Client: What does the starting design look like against its target, a ribosomal subunit interface protein from Bacteroidota?

Target sequence: MKVQMHSVHFDADQKLLDFIQKRLDKLETFYDRVTEGEVILKLNNKDGIANKTVEIKLLVPGATLFSQEDAPSFEAAADAASESLKRQITKHKEKILAH

Starting antibody Fv: VH: EVQLVESGGGLIQPGGSLRLSCVVSGFDVGDDEMSWIRQAPGKGLEWVSVIKPSGNTNYADSVKGRFTISRDSSQNTLYLQMNSLRAEDTAVYYCARQDYPSWAWGQGTLVTVSS VL: DIQMTQSPSPLSASVGDRVTITCQASQDISNRLNWYQQKPGKAPKLLIHDATSLAAGVPSRFSGSGSGTDFTFTISSLQPEDIATYYCQQWLSAPYTFGGGTKVEIK

In silico complex, binder last:
């Protein structure tokens, strides 16, 4: 899927961006009606180990799905956000089928 | 229909403890970001804490180390454990669900910390 | 933490007036800003999300503009039922800080 990625106040390396792209491409194989994605990567400078944040928006027919997660690494945060979006996709598909 | 119902507020002395509850319905408490927001009498809104679907938490500096956010999926309930209460913790406490693009709010429960 | 500075506070206006409230973030928050209306004894109600998008069921006299650090909320023609306190909130990152609020009164 087409994904726009933004990092706030740091430069994300290509390996991280590729990791996130692969996770979102997996969601497209689960539901091929996902058209676009937007990802924001940021550091939350908090006293704590979960200071990396990933926000993901997915455009689907009739809705925008959204998840924002924190973790000690961007990869872990992206995995958590992707799992939330997978659950939301399942609920969205069930809503459509209930017609 | 989404509902959020807070309870557990009351009058407590400084240094005391209270646990607030927010029973939710119409969604699973573990599926969305859940926050506590408070409002002191006659004052503005202050965000207190969040628990994310992953289980990760974050706190306002004013409550860090004293308050603990948690949830119990089997009872579909969000909690705020408040320890070492101070007069400045006196407020109406709201629970809120971030259901992008919106936030759904409960009606609030009053906590009064006074001698 | 991201500081949200809201003005004016308070504000008096007549029915039919255009009302403008501003909110300034201490750092770039993109469009991750909400506007809320709160009436006495009630929980806040979402009016505007993502800085400019009108929430479902909210009258079109309410609007929002801005991005980055400077945001504006407008009531195009103040109605009696619009007497309330209005808050901005950034939600780019926790802590999800609020502005100080603007109490709108009819003079």
């Amino acid at each position: 899927m087409k994904v726009q990625m933004h990092s706030v106040h740091f430069d994300a390396d290509q390996k991280l961006l590729d990791f996130i792209q692969k996770r979102l491409d997996k969601l497209e194989t689960f539901y091929d009606r996902v058209t676009e994605g937007e990802v924001i990567l940021k550091l939350n400078n908090k006293d704590g180990i979960a200071n990396k944040t990933v926000e993901i928006k997915l455009l689907v027919p009739g809705a925008t799905l959204f998840s924002q997660e924190d973790a000690p690494s961007f990869e872990a945060a992206a995995d958590a956000a992707s799992e939330s979006l997978k659950r939301q996709i399942t609920k969205h598909k069930e809503k459509i089928l209930a017609h | 229909e989404v509902q959020l119902v807070e309870s557990g507020g009351g009058l407590i002395q400084p240094g005391g403890s209270l646990r607030l509850s927010c029973v939710v319905s119409g969604f699973d408490v573990g599926d969305d970001e859940m926050s506590w927001i408070r409002q002191a009498p006659g004052k503005g809104l202050e965000w207190v804490s969040v628990i994310k679907p992953s289980g990760n938490t974050n706190y306002a500096d004013s409550v860090k180390g004293r308050f603990t956010i948690s949830r119990d999926s089997s009872q579909n309930t969000l909690y705020l454990q408040m320890n070492s209460l101070r007069a400045e913790d006196t407020a109406v406490y709201y629970c809120a669900r971030q259901d992008y693009p919106s936030w759904a709010w409960g009606q609030g429960t009053l906590v009064t910390v006074s001698s | 933490d991201i500081q949200m500075t809201q003005s004016p506070s308070p504000l008096s206006a007549s029915v039919g007036d255009r009302v403008t409230i501003t909110c300034q973030a201490s750092q770039d928050i993109s469009n991750r800003l909400n506007w809320y209306q709160q009436k006495p004894g009630k929980a806040p109600k979402l009016l505007i999300h993502d800085a400019t998008s009108l929430a479902a069921g909210v009258p079109s006299r309410f609007s929002g503009s801005g991005s980055g650090t400077d945001f504006t909320f407008t009531i195009s023609s103040l109605q009696p039922e619009d007497i309330a306190t209005y808050y901005c909130q950034q939600w780019l990152s926790a802590p999800y800080t609020f502005g100080g609020g603007t109490k709108v009164e009819i003079k």

Consultant: Every structure and shift in binding here is a prediction, with nothing measured. Numbering is sequential along each chain; H: and L: mark the antibody's heavy and light chains, and unprefixed residues are the target's.

The antibody sits across the target's strands. CDR-H2 follows Gln68 to Asp70, CDR-H3 and CDR-L3 meet Phe66, and L:Arg32 and L:Asp50 form salt bridges nearby. CDR-H1 reaches Lys91 on a helix.

Client: What does L:p.Trp91Asn do?

Consultant: This CDR-L3 tryptophan rests against Phe66. The mutant is expected to be a weaker binder, and has no reliable pose. A small amide probably cannot replace the broad ring against phenylalanine.

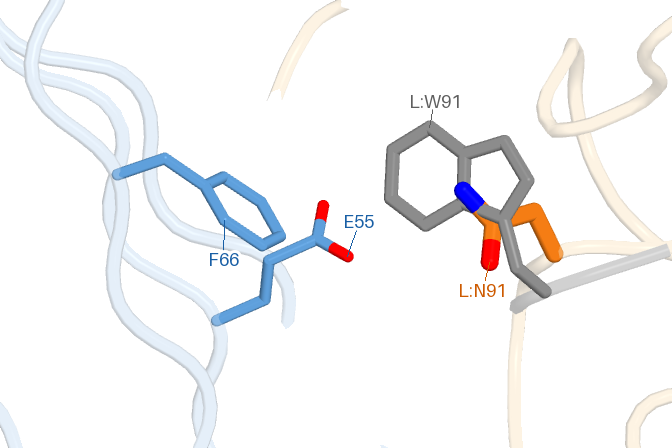
L:p.Trp91Asn near Glu55 and Phe66, with the old side chain gray, the new one orange and target residues blue. Only one of the repeated predictions is pictured each time, with dashes for its possible hydrogen bonds; a bond that most other predictions lack is treated as absent in the text.

Client: What about H:p.Tyr59Ser, H:p.Tyr100Asp, L:p.Arg32His and L:p.Tyr96Asn together?

Consultant: H:Tyr59 grazes Lys46. H:Tyr100, in CDR-H3, lies against Lys57, Thr64 and Phe66 and hydrogen-bonds to Lys57. L:Arg32 pairs with Glu38 and Glu55, and L:Tyr96 hydrogen-bonds to Gln68. The combination is computed to be highly unfavorable, leaving the pose uncertain. Several contacting side chains shrink at once, so none can take the blame alone.

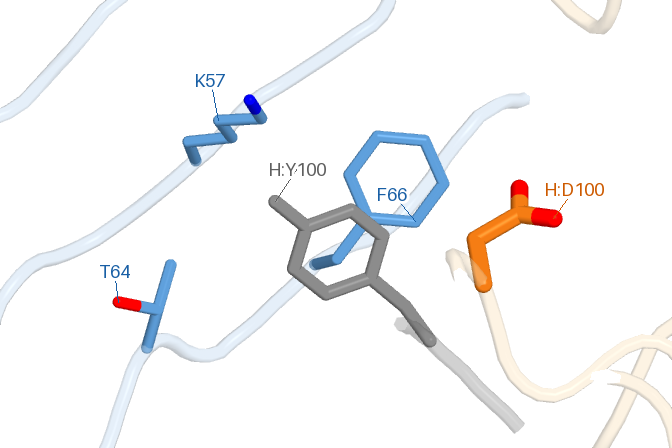
H:p.Tyr100Asp overlaid on the earlier pose, beside Lys57, Thr64 and Phe66.

Client: And H:p.Ser54Asn?

Consultant: This CDR-H2 serine hydrogen-bonds to Glu69 through both backbone and side chain. The mutant is expected to be a much weaker binder, with no dependable placement. Asparagine is polar too, but may be too long for that close fit.

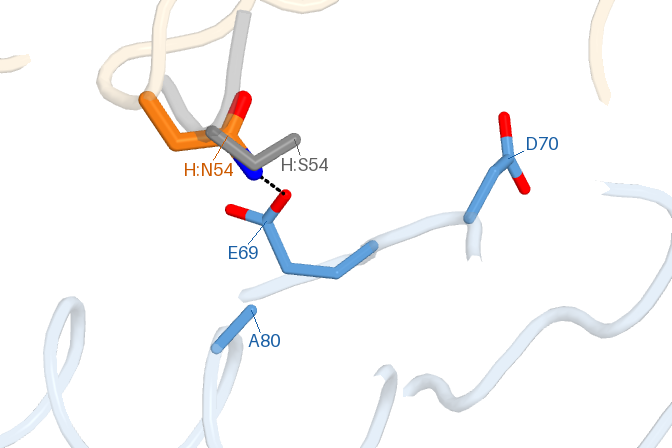
H:p.Ser54Asn with Glu69, Asp70 and Ala80.

Client: Next door, how does H:p.Pro53Phe fare?

Consultant: The proline only brushes Glu69 and Arg87. Replacing it is computed to be favorable, giving a new working design. H:Phe53 settles against Glu83, Ser84 and Arg87 on the helix, and its backbone hydrogen-bonds to Glu69. H:Asp31 also gains contact with Arg87. Both the packing and the backbone NH, which proline lacks, may help.

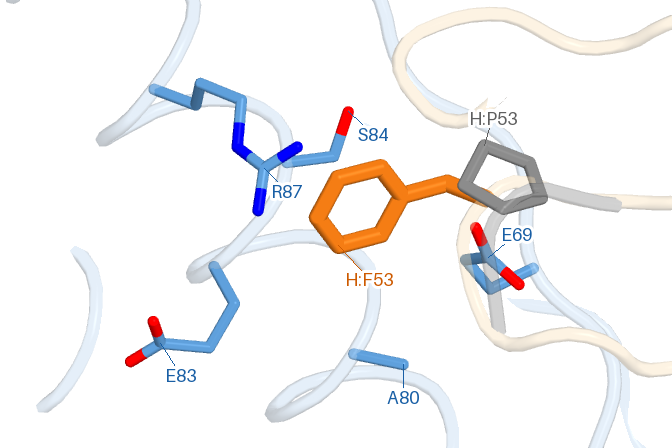
H:p.Pro53Phe among Glu69, Ala80, Glu83, Ser84 and Arg87.

Client: What happens with H:p.Thr57Asp plus L:p.Leu92Phe?

Consultant: H:Thr57 has no lasting contact; L:Leu92 leans on Lys42 and bonds to Gln68 through its backbone. This mutant is expected to be a stronger binder, and both changes carry forward. H:Asp57 makes a backbone hydrogen bond with Lys46. L:Phe92 touches Val8 and Lys42, with a backbone bond to the latter, while H:Lys52 loses a bond to Gln68. Either change could supply the gain.

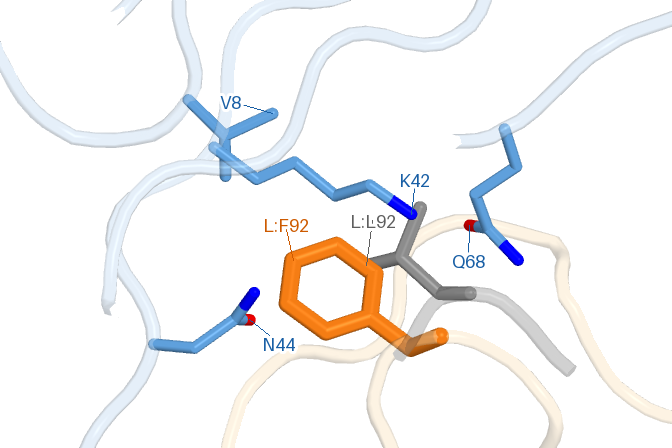
L:p.Leu92Phe with Val8, Lys42, Asn44 and Gln68.

Client: How about H:p.Tyr100Val?

Consultant: That removes the ring covering Lys57, Thr64 and Phe66, and its hydrogen bond to Lys57. The change is computed to be strongly unfavorable, and no trustworthy pose emerges. Valine is hydrophobic, but probably too short to span this patch.

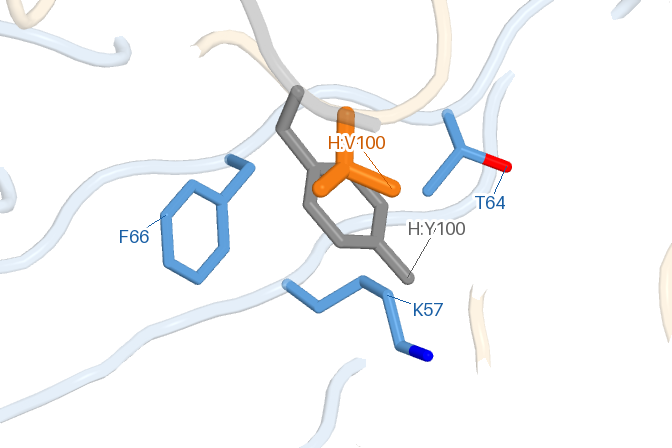
H:p.Tyr100Val beside Lys57, Thr64 and Phe66.

Client: And H:p.Gln98Arg, in the same loop?

Consultant: The glutamine hardly reaches Phe66. With arginine, a stronger binder is expected, and it becomes the working design. H:Arg98 lies against Phe66, plausibly helped by the attraction between a cation and an aromatic ring. H:Lys52 and L:Phe92 gain bonds to Gln68 and L:Trp91 meets Glu55, although H:Asp31 and H:Lys52 lose packing on Arg87 and Glu69, respectively.

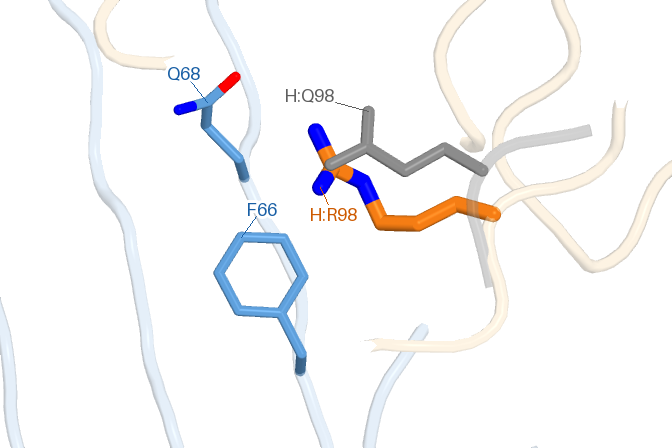
H:p.Gln98Arg with Phe66 and Gln68.

Client: What comes of combining H:p.Asn56His, H:p.Tyr100Asp, L:p.Asp50Gln and L:p.Tyr96Ser?

Consultant: H:Asn56 skims Asp70, H:Tyr100 covers the Phe66 patch, L:Asp50 forms a salt bridge with Lys57, and L:Tyr96 bonds to Gln68. A far weaker binder is expected, without a credible pose. Losing the ring at H:100 may be enough, judging by valine, but these changes cannot be separated.

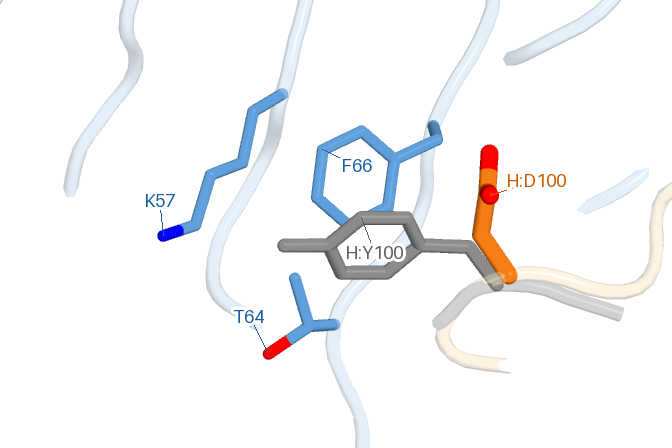
H:p.Tyr100Asp near Lys57, Thr64 and Phe66.

Client: What about H:p.Gly30Asp, H:p.Asn58Tyr, H:p.Tyr100Trp and H:p.Ser102Gly?

Consultant: H:Gly30 and H:Ser102 make no persistent contact, H:Asn58 grazes Lys46, and H:Tyr100 sits as before. The set is computed to be favorable, so all four enter the working design.

H:Trp100 covers the same patch without the Lys57 hydrogen bond, suggesting that the ring matters more than the hydroxyl. H:Asp30 takes over a salt bridge to Arg87 from H:Asp31. H:Tyr58 lies along Lys46 and bonds to Asp70, while H:Gly102 makes no contact. Elsewhere, H:Asp28 pairs with Lys91 and L:Arg32 loses Glu38. No single change can be credited.

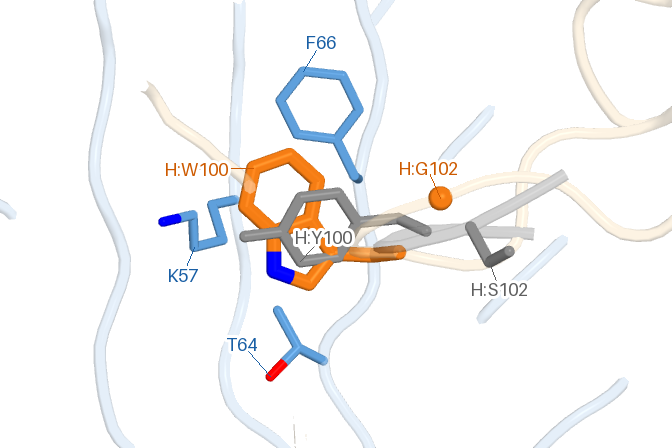
H:p.Tyr100Trp and H:p.Ser102Gly, with Lys57, Thr64 and Phe66.

Client: How do H:p.Asp28Thr, H:p.Asp32Gln, H:p.Glu33Gln and H:p.Phe53Ser fare together?

Consultant: H:Asp28 pairs with Lys91, and H:Asp32 bonds to Ser84 and Gln88 but lies near the like-charged Glu69. H:Glu33 brushes Gln68, and H:Phe53 rests on the helix. The mutant is computed to be about neutral and is not kept. The new CDR-H1 side chains scarcely touch the target, while H:Ser53 retains the backbone bond to Glu69 and bonds to Arg87. Reduced repulsion may offset lost contacts, and the earlier gain at H:53 may owe much to its backbone.

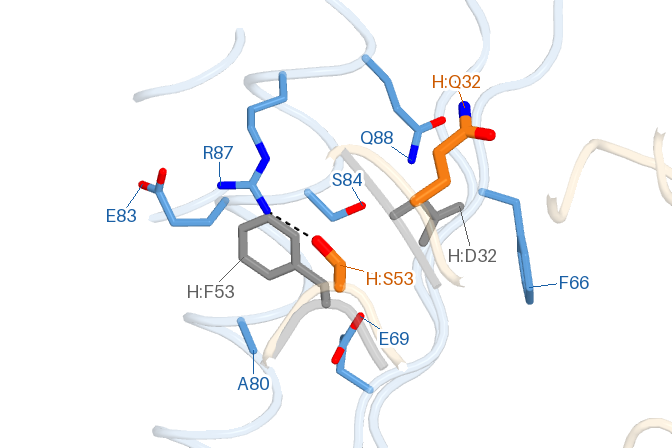
H:p.Phe53Ser and H:p.Asp32Gln among Phe66, Glu69, Ala80, Glu83, Ser84, Arg87 and Gln88.

Client: And L:p.Ala94Ser with L:p.Pro95Tyr?

Consultant: Both original CDR-L3 residues just skim Lys46. Binding is expected to be essentially unchanged, so the working design stays. L:Ser94 bonds to Asp70, L:Tyr95 leans on Lys46, and H:Asp61 pairs with that lysine. CDR-H1 loses some helix contacts, which may cancel those additions.

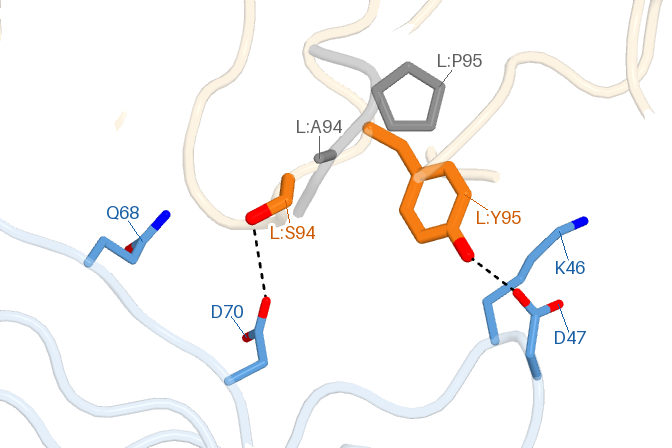
L:p.Ala94Ser and L:p.Pro95Tyr near Lys46, Asp47, Gln68 and Asp70.

Client: What does L:p.Phe92Ser do?

Consultant: The phenylalanine rests on Lys42, and its backbone bonds to Lys42 and Gln68. The change is computed to be roughly neutral and is not adopted. Serine keeps both backbone bonds and trades packing for another hydrogen bond to Lys42. The ring appears dispensable here.

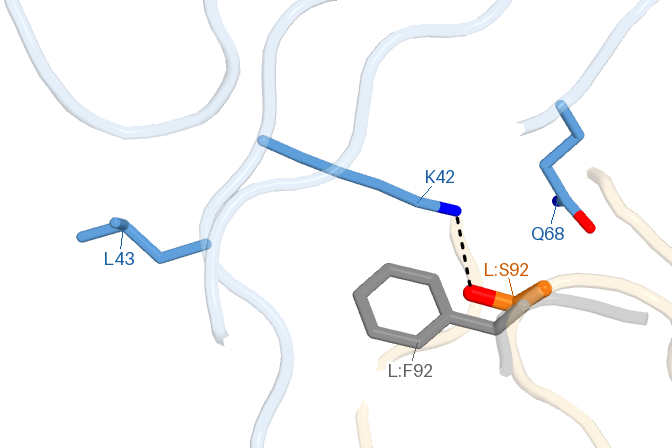
L:p.Phe92Ser with Lys42, Leu43 and Gln68.

Client: What about H:p.Gly26Thr, H:p.Lys52Asp, H:p.Asn56Asp and L:p.Arg32Phe?

Consultant: H:Gly26 grazes Lys95, H:Lys52 bonds to Gln68 and lies against Glu69, and H:Asn56 bonds to the Asp70 backbone. L:Arg32 pairs with Glu55, close to the like-charged Lys42. This mutant is computed to be very unfavorable, and its pose is unresolved. Two new carboxylates facing Glu69 and Asp70 would plausibly be repelled, though losing the Glu55 salt bridge could also matter.

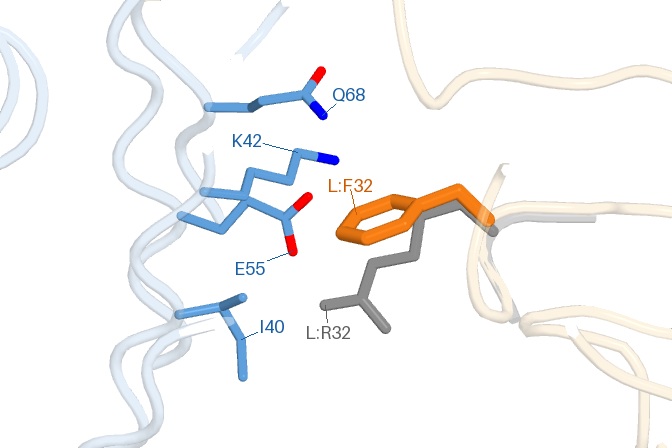
L:p.Arg32Phe overlaid on the earlier pose, with Ile40, Lys42, Glu55 and Gln68.

Client: And L:p.Tyr96Lys?

Consultant: This CDR-L3 tyrosine hydrogen-bonds to Gln68. The mutant is expected to be a weaker binder. Lysine finds no stable contact, H:Arg98 loses its own bond to Gln68, and CDR-H1 loosens from Lys91. The rigid ring probably positions its hydroxyl in a way a flexible chain cannot imitate.

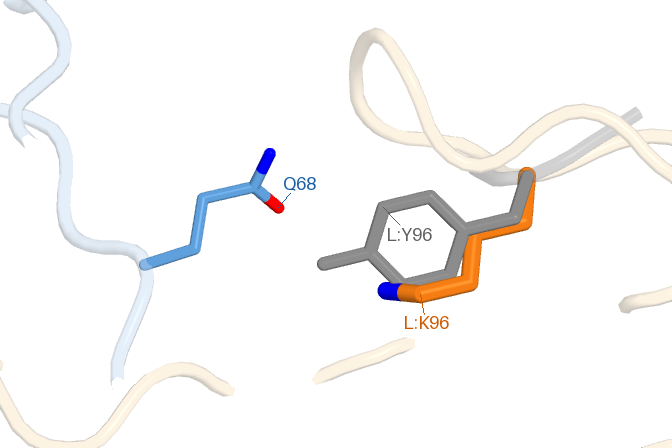
L:p.Tyr96Lys beside Gln68.

Client: How does H:p.Asp28Tyr fare?

Consultant: The aspartate lies against Lys91 in a salt bridge. Binding is expected to stay about level, and the working design stands. Tyrosine only brushes Lys91, and H:Asp31 loses its bridge there too, suggesting that these peripheral charge pairs contribute little.

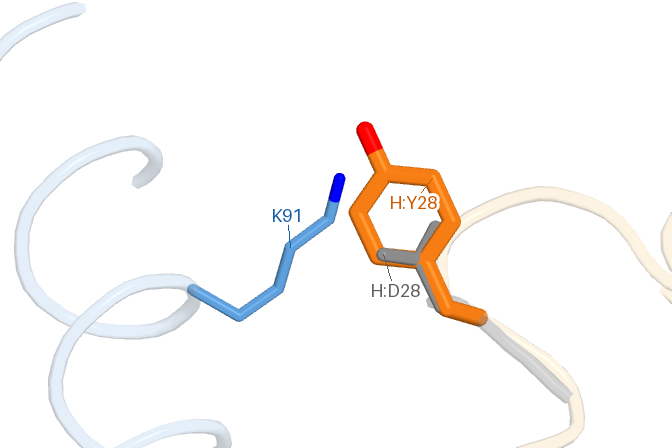
H:p.Asp28Tyr beside Lys91.

Client: Which design comes out best overall?

Consultant: The one carrying H:p.Gly30Asp, H:p.Pro53Phe, H:p.Thr57Asp, H:p.Asn58Tyr, H:p.Gln98Arg, H:p.Tyr100Trp, H:p.Ser102Gly and L:p.Leu92Phe. It is expected to be a far stronger binder than the start, with a confidently modelled interface.

Final sequences: VH: EVQLVESGGGLIQPGGSLRLSCVVSGFDVDDDEMSWIRQAPGKGLEWVSVIKFSGNDYYADSVKGRFTISRDSSQNTLYLQMNSLRAEDTAVYYCARRDWPGWAWGQGTLVTVSS VL: DIQMTQSPSPLSASVGDRVTITCQASQDISNRLNWYQQKPGKAPKLLIHDATSLAAGVPSRFSGSGSGTDFTFTISSLQPEDIATYYCQQWFSAPYTFGGGTKVEIK

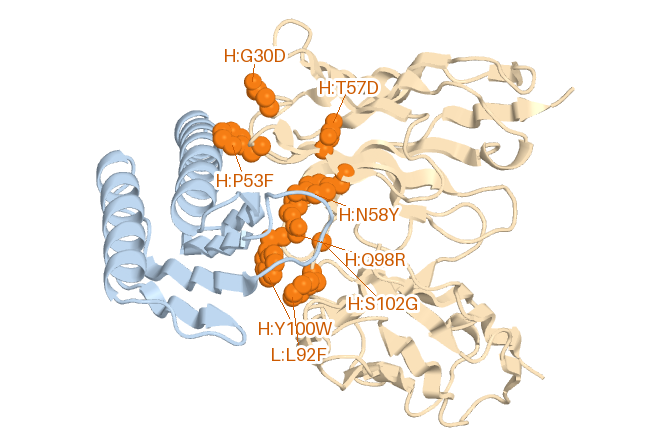
The whole final complex, target pale blue and binder pale orange, with side chains that differ from the start as orange spheres.

Client: So what does this target want from a binder?

Consultant: The predictions favor surrounding Phe66 with a large aromatic at H:100, tryptophan at L:91 and arginine at H:98. Along Gln68 to Asp70, they favor well-placed hydrogen bonds: tyrosine at L:96, a small serine at H:54 and a free backbone NH at H:53. The best design also has H:Lys52 and H:Tyr58 on that strand and H:Asp30 against Arg87, though their individual contributions are unresolved.

H:28 and L:92 tolerate quite different side chains, and extra contacts around Lys46 do not guarantee a predicted gain. The predictions argue against shrinking the aromatics around Phe66, lengthening H:Ser54, replacing L:Tyr96 with lysine and, less certainly, placing acids opposite Glu69 and Asp70.